A binder for this site on ethanolamine-phosphate cytidylyltransferase from Mytilus galloprovincialis faces a mixed surface. Hydrophobic side chains, histidines, charges of both signs and exposed backbone lie together across loops and helices, and a 64-residue helical minibinder has to suit them all at once. Every structure and outcome here is a prediction, with no binding measurement behind it.

Target sequence: MSSKRTQSEAGDAGRKKKKQVRVWVDGCFDMAHFGHANAIRQAKEMGDYLIVGVHSDAEITKNKGPPVYSEEERYKMVRAIKWVDQVVEDAPYVTTLETLEEYDCDFCVHGDDITTTADGTDTYYLVKANGKYK

Starting binder sequence: SIIETIARIAAQGDLSDDTIFDLIYLIDDIIDEMLANGDYDEEDLKMLRYMIYYLKIELKRRHQ

Predicted complex (target, then binder):
């Protein structure tokens, strides 16, 4: 049954099957190299399908200052990494529950880039509180 | 301070590519920690952003 009820039923099919574990990771990936590839490999080992979000130039500039490689270059470099199954371009700087739901990911894995946004919103806190952050 | 130490090392003119990469990652980690803590000196953040950008540009120049 595809329809959602206002309250969950125990044992409902709304729970994700365990045959494919989908993992989300994101980052800037400016100057991608072996360290980035190794972190991606480790994230892939935690699941079956790895989705990597790559931040836009605008998001990086706002948070850390301008990147040296353009977002198009960074998207292409990440897409070339062996263990990456899918690249999401212009990924939000901070992963949200909406992001995980949109891409049907079971959880996100991050090298502890737990950054409170400039507006004081901690989107990783919401992901952590729902058990979807590892 | 760690920032003054990093600045002194980064100012050396003969850094290897490996050392520059190490500095870039170290600085990136420090910036991430500063932003996560929210309690940081704005001048320190500006200095770190300048240094990491300069180091990245230097590596890009070497590898044209």
């Amino acid at each position: 049954m595809s329809s959602k009820r206002t309250q969950s039923e125990a044992g409902d099919a709304g729970r994700k099957k365990k045959k494919q574990v989908r993992v989300w990771v994101d980052g800037c990936f400016d100057m991608a190299h072996f360290g980035h590839a190794n972190a991606i490999r480790q994230a892939k080992e935690m699941g079956d399908y790895l989705i990597v979000g790559v931040h836009s130039d605008a998001e990086i500039t706002k948070n850390k200052g301008p990147p040296v490689y353009s977002e198009e270059e960074r998207y292409k470099m990440v897409r070339a990494i062996k263990w990456v199954d899918q690249v999401v371009e212009d990924a939000p700087y901070v992963t949200t529950l909406e992001t995980l739901e949109e891409y049907d990911c079971d959880f996100c894995v991050h090298g502890d880039d737990i950054t409170t946004t400039a507006d004081g919103t901690d989107t990783y806190y919401l992901v952590k509180a729902n058990g979807k952050y590892k | 301070s760690i920032i003054e130490t990093i600045a002194r090392i980064a100012a050396q003119g003969d850094l290897s590519d490996d050392t520059i990469f190490d500095l870039i990652y170290l600085i990136d980690d420090i910036i991430d920690e500063m932003l996560a803590n929210g309690d940081y000196d704005e001048e320190d953040l500006k200095m770190l952003r300048y240094m990491i950008y300069y180091l990245k540009i230097e590596l890009k120049r070497r590898h044209q």

At the outset, binder helix 2 sets Phe21 and Tyr25 against target His33, while its Asp28 and Asp32 form salt bridges with target Lys64. Helix 3 covers target Asp30, Met31, Pro66, Val68 and Tyr69. Each variant is made from, and compared with, the working design, meaning the best so far.

Variant 1 combines p.Asp32Arg in helix 2 with p.Lys56Val in helix 3 and is inferior by the score. The old residues form salt bridges with target Lys64 and Asp30, respectively. The variant has no reliable placement on the target, plausibly because both charge pairs are removed, though neither mutation can be blamed individually.

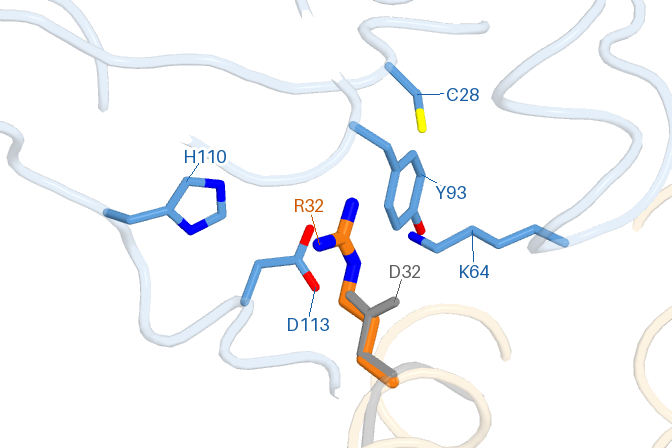
p.Asp32Arg is overlaid on the earlier pose near target Lys64, Tyr93 and Asp113, with the old side chain gray, the new one orange and target residues blue. Each close-up shows one of several predicted models, with close polar atoms joined by dashes; a bond that most other predictions lack is treated as absent in the text.

With p.Ile52Arg in helix 3, variant 2 has a weaker modelled interaction. Ile52 has no consistent target contact to lose, and the arginine variant cannot be positioned with confidence, so contacts do not explain the result.

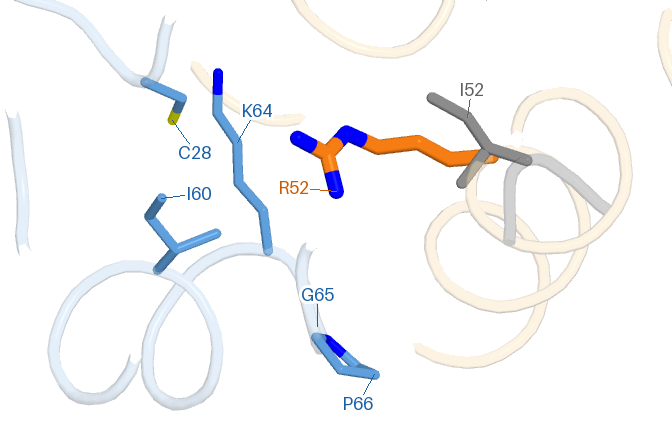
p.Ile52Arg is shown with target Ile60, Lys64 and Pro66.

Variant 3 carries p.Lys56Glu, and the modelled interface deteriorates. Binder Lys56 lies against target Asp30, Met31 and Val68 and pairs its charge with the aspartate. No dependable pose emerges, but a glutamate here would probably repel that aspartate.

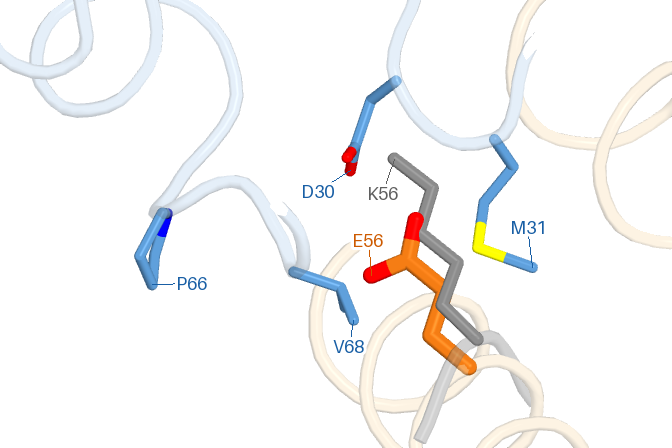
p.Lys56Glu is overlaid on the earlier pose beside target Asp30, Met31 and Val68.

Variant 4 joins p.Ile52Arg to p.Lys56Leu and is superior by the score. Leu56 gives up the salt bridge but still touches target Asp30, Met31 and Val68. The binder shifts, and its Arg52 and Asp28 both gain packing against target Lys64.

Since Arg52 alone is unfavorable, Leu56 makes the difference in this pairing, perhaps by fitting the methionine and valine without burying a charge. Whether leucine needs the arginine is untested. Both mutations enter the working design.

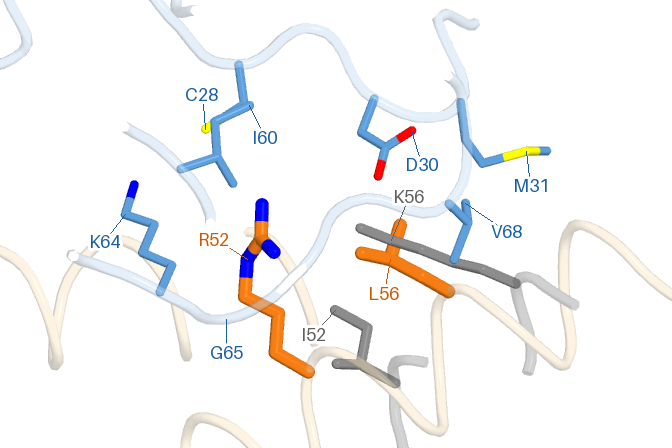
p.Lys56Leu and p.Ile52Arg appear with target Asp30, Met31, Lys64 and Val68.

In variant 5, p.Arg52Met and p.Ile57Leu, both in helix 3, make the modelled interaction much weaker. Beforehand, Arg52 rests on target Lys64 and Ile57 on target Val68; afterwards, the binding geometry is uncertain. The lost charge, the altered branching or both could be responsible.

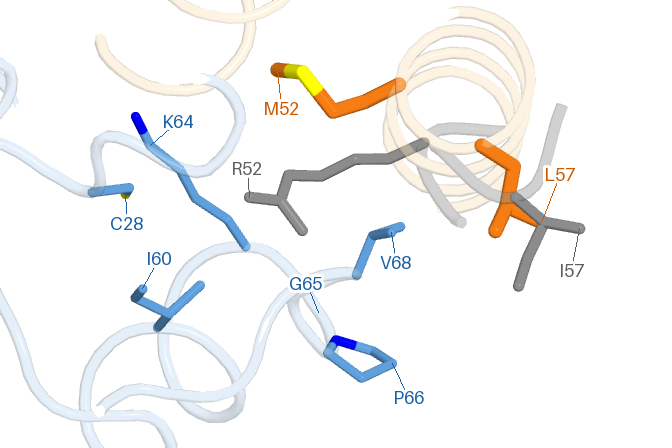
p.Arg52Met and p.Ile57Leu appear with target Lys64, Pro66 and Val68.

Variant 6, with p.Phe21Leu in helix 2 and p.Tyr53Phe in helix 3, is essentially level by the score. Phe21 now reaches target Met31 and His33, whereas leucine reaches only His33. Phe53 keeps the tyrosine's contacts with target Pro66 and Val68, suggesting that the hydroxyl matters little there. Neither mutation is kept.

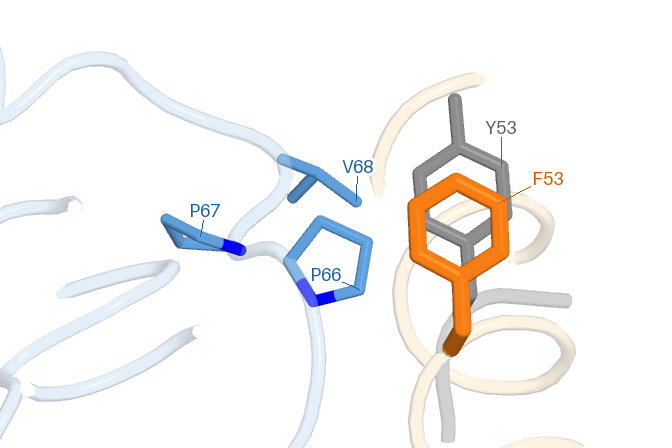
p.Tyr53Phe is shown with target Pro66, Pro67 and Val68.

Variant 7 introduces p.Asp28Arg and p.Asp32Glu in helix 2, and the modelled interface deteriorates sharply. Both aspartates pair with target Lys64, and Asp32 also hydrogen-bonds to target Tyr93. The variant finds no convincing pose. Arginine may repel the lysine and the longer glutamate may misplace its carboxylate, but these effects are not separated.

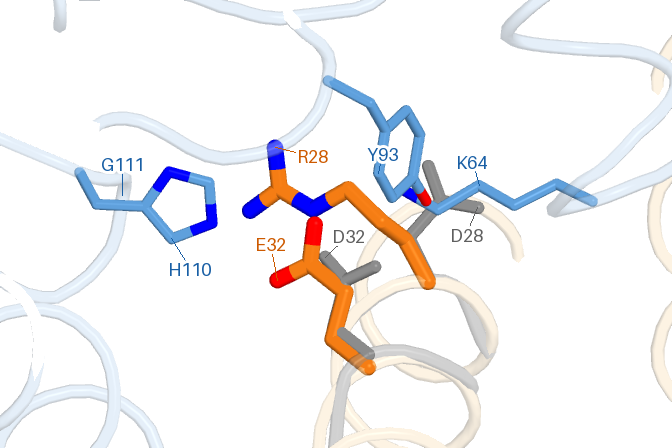
p.Asp28Arg and p.Asp32Glu are overlaid on the earlier pose near target Lys64 and Tyr93.

Variant 8, p.Leu35Tyr in helix 2, is inferior by the score. Tyrosine keeps the leucine's contact with target Asn63 and adds a hydrogen bond to its backbone. Binder Tyr25 also gains contact with target Asp112, and binder Arg49 bonds to the backbone of target Thr61. However, binder Leu56 leaves target Met31, a hydrophobic loss that may outweigh these additions.

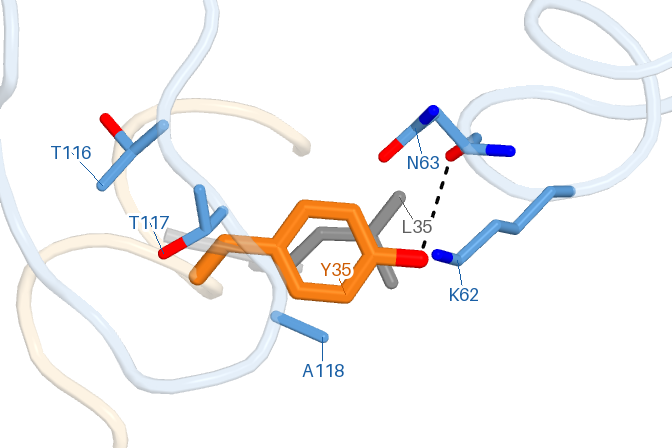
p.Leu35Tyr is shown with target Lys62, Asn63 and Thr116.

The helix 3 mutations p.Met47Ser and p.Arg49Met give variant 9 a weaker modelled interaction. Position 47 has no lasting target contact either way. Met49 still lies against target Lys64, but cannot replace the arginine's hydrogen bonds to the backbone of target Lys62 and Asn63. The binder moves, and its Leu59 loses target Met31. The missing bonds are a likely cause, although serine could also destabilize the helix.

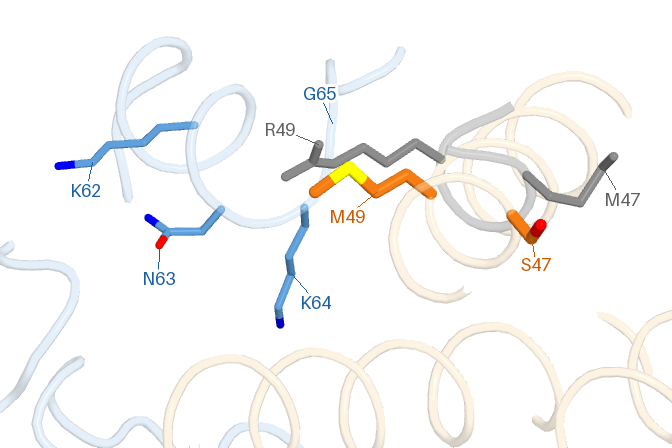
p.Arg49Met and p.Met47Ser appear with target Lys62, Asn63 and Lys64.

Variant 10 pairs p.Ile31Val with p.Leu35Tyr in helix 2 and is far inferior by the score. Ile31 and Leu35 touch target Lys64 and Asn63, respectively, and their replacements yield no trustworthy pose. The drop exceeds that for Tyr35 alone, suggesting that shortening residue 31 adds a cost, at least alongside the tyrosine.

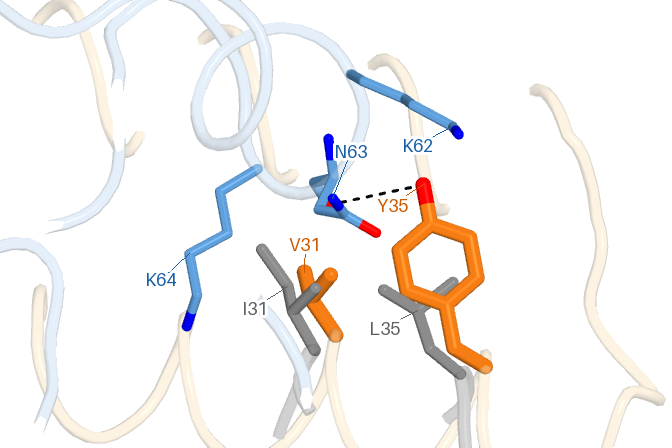
p.Leu35Tyr and p.Ile31Val appear with target Lys62, Asn63 and Lys64.

Variant 11 carries p.Leu59Asn in helix 3, and the modelled interface improves greatly. Leucine touches only target Met31. Asparagine keeps that contact, adds target Ala32 and hydrogen-bonds to its backbone, which a hydrocarbon side chain cannot do.

The pose shifts, and helix 2 gains contacts as well: binder Asp18 hydrogen-bonds to target His33, and binder Phe21 extends onto target Gly35 and His36. The short amide seems to anchor the loop in a way that seats both helices better. Asn59 joins Arg52 and Leu56 in the working design.

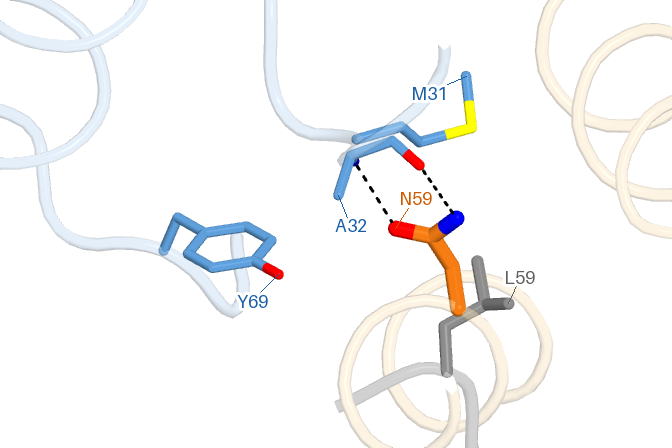
p.Leu59Asn is shown with target Met31, Ala32 and Tyr69.

With p.Phe21Glu in variant 12, the modelled interaction gets much weaker. The phenyl ring spans target Met31, His33, Gly35 and His36, whereas glutamate packs only against Met31 and hydrogen-bonds to His33. Binder Asp18 loses its own bond to that histidine, and binder Tyr25 loses target Gly111 and Asp112. A polar bond appears to be a poor substitute for broad nonpolar coverage here.

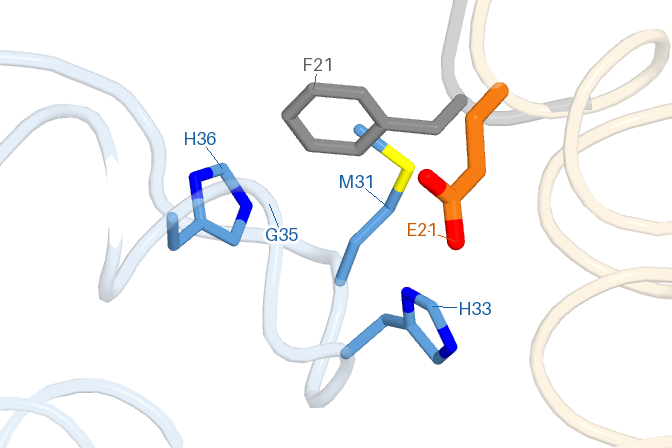
p.Phe21Glu is shown with target Met31, His33, Gly35 and His36.

Variant 13, combining p.Phe21Leu and p.Leu56Val, is far inferior by the score. Both mutations shrink side chains that touch target Met31, and no reliable complex results. Leu21 is tolerated in variant 6, which casts suspicion on valine, a shorter residue less suited to helices. However, Phe21 has since gained contacts, so either change may matter.

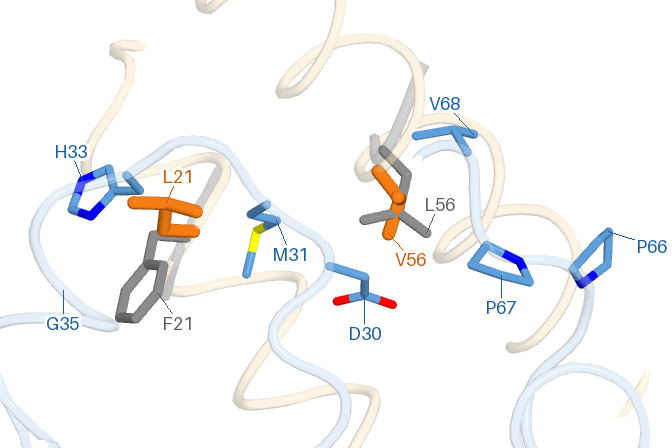
p.Leu56Val and p.Phe21Leu are overlaid on the earlier pose near target Met31, His33 and Val68.

In variant 14, p.Asp32Glu and p.Tyr53Arg cause the modelled interface to deteriorate. Glu32 loses the aspartate's bonds to target Lys64 and Tyr93 and sits near the like charge of target Asp113. Arg53 still lies on target Pro66 and Val68 and adds backbone hydrogen bonds to target Pro66 and Pro67.

Elsewhere, binder Ile57 loses its packing and binder Lys60 its hydrogen bond with target Val68, binder Tyr25 leaves target Gly111, and the charge of binder Arg52 nears that of target Lys64. The losses seem to outweigh the new bonds, but cannot be assigned to one mutation.

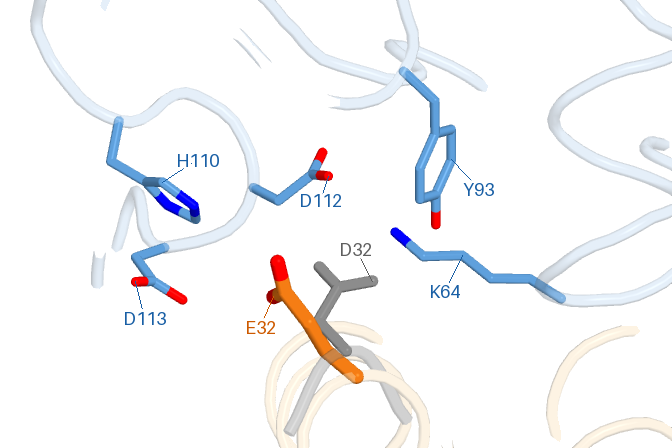
p.Asp32Glu is shown with target Lys64, Tyr93 and Asp113.

Variant 15 brings p.Asp28Glu in helix 2 and p.Lys60Phe in helix 3, and the modelled interaction gets far weaker. Residue 28 still touches target Lys64. Phe60 stays against target Val68 and Tyr69 but lacks the lysine's hydrogen bond to the Val68 backbone. Binder Asn59 loses its packing against target Ala32, while binder Arg52 gains backbone bonds to target Lys64 and Gly65. These exchanges only partly explain so large a drop.

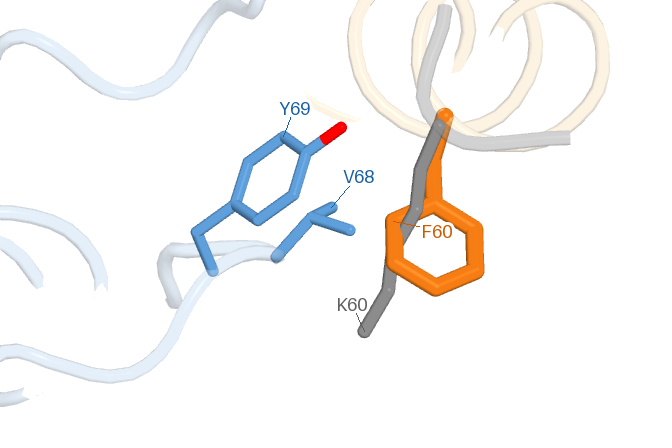
p.Lys60Phe is shown with target Val68 and Tyr69.

Variant 16, p.Ile20Val in helix 2, is inferior by the score. Isoleucine only grazes target Met31, and valine makes no steady contact. Binder Tyr25 also loses target Gly111 and Asp112, so the effect may be indirect, through the seating of the helix.

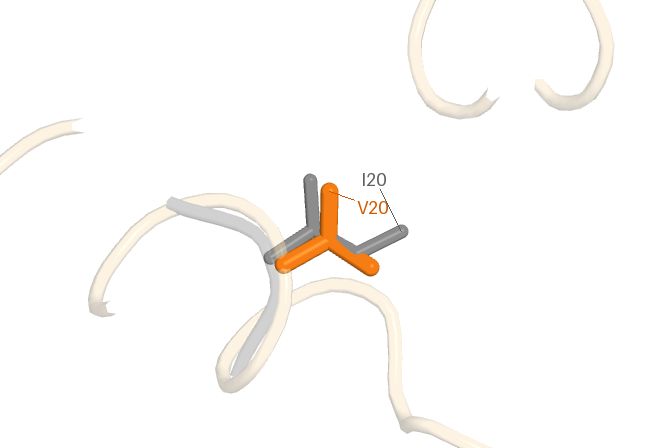
p.Ile20Val is shown with no target residue close enough to draw.

The best design overall is variant 11, which carries p.Ile52Arg, p.Lys56Leu and p.Leu59Asn. It is far superior to the start by the score, and its interface is predicted with confidence.

Final binder sequence: SIIETIARIAAQGDLSDDTIFDLIYLIDDIIDEMLANGDYDEEDLKMLRYMRYYLLIENKRRHQ

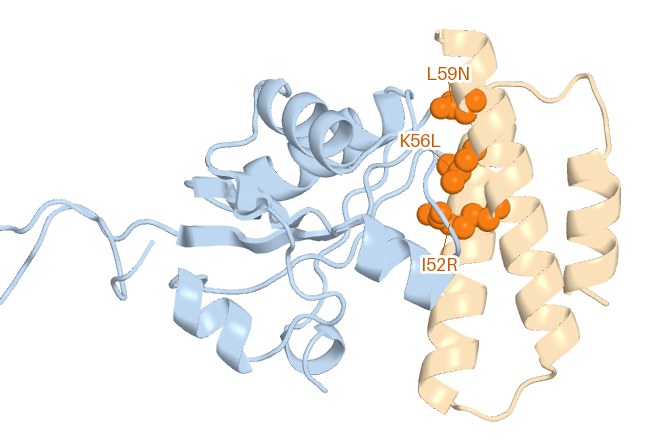
The final complex has the target in pale blue and the binder in pale orange, with side chains that differ from the start as orange spheres.

The predictions favor a binder that covers the target's hydrophobic loop residues while hydrogen-bonding to the nearby backbone. On the binder, that means leucine at 56 against target Met31 and Val68, asparagine at 59 for the target Ala32 backbone, and phenylalanine at 21 across target Met31, His33, Gly35 and His36. Binder Arg52 forms a salt bridge with target Asp30 in the final model, but is favored only in company with Leu56. An aromatic ring at 53 and isoleucine at 57 complete the cover of target Val68.

Around target Asn63 and Lys64, the models prefer short acids at binder positions 28 and 32, with isoleucine at 31 and leucine at 35. They also favor keeping binder Arg49 and Lys60 as donors to the target backbone, although much of this evidence comes from paired mutations. They disfavor glutamate at 21 or 56, tyrosine at 35 and valine at 20, as well as the tested combinations with arginine at 28 or 32 or valine at 31 or 56. An added hydrogen bond is predicted to help here when the surrounding packing survives.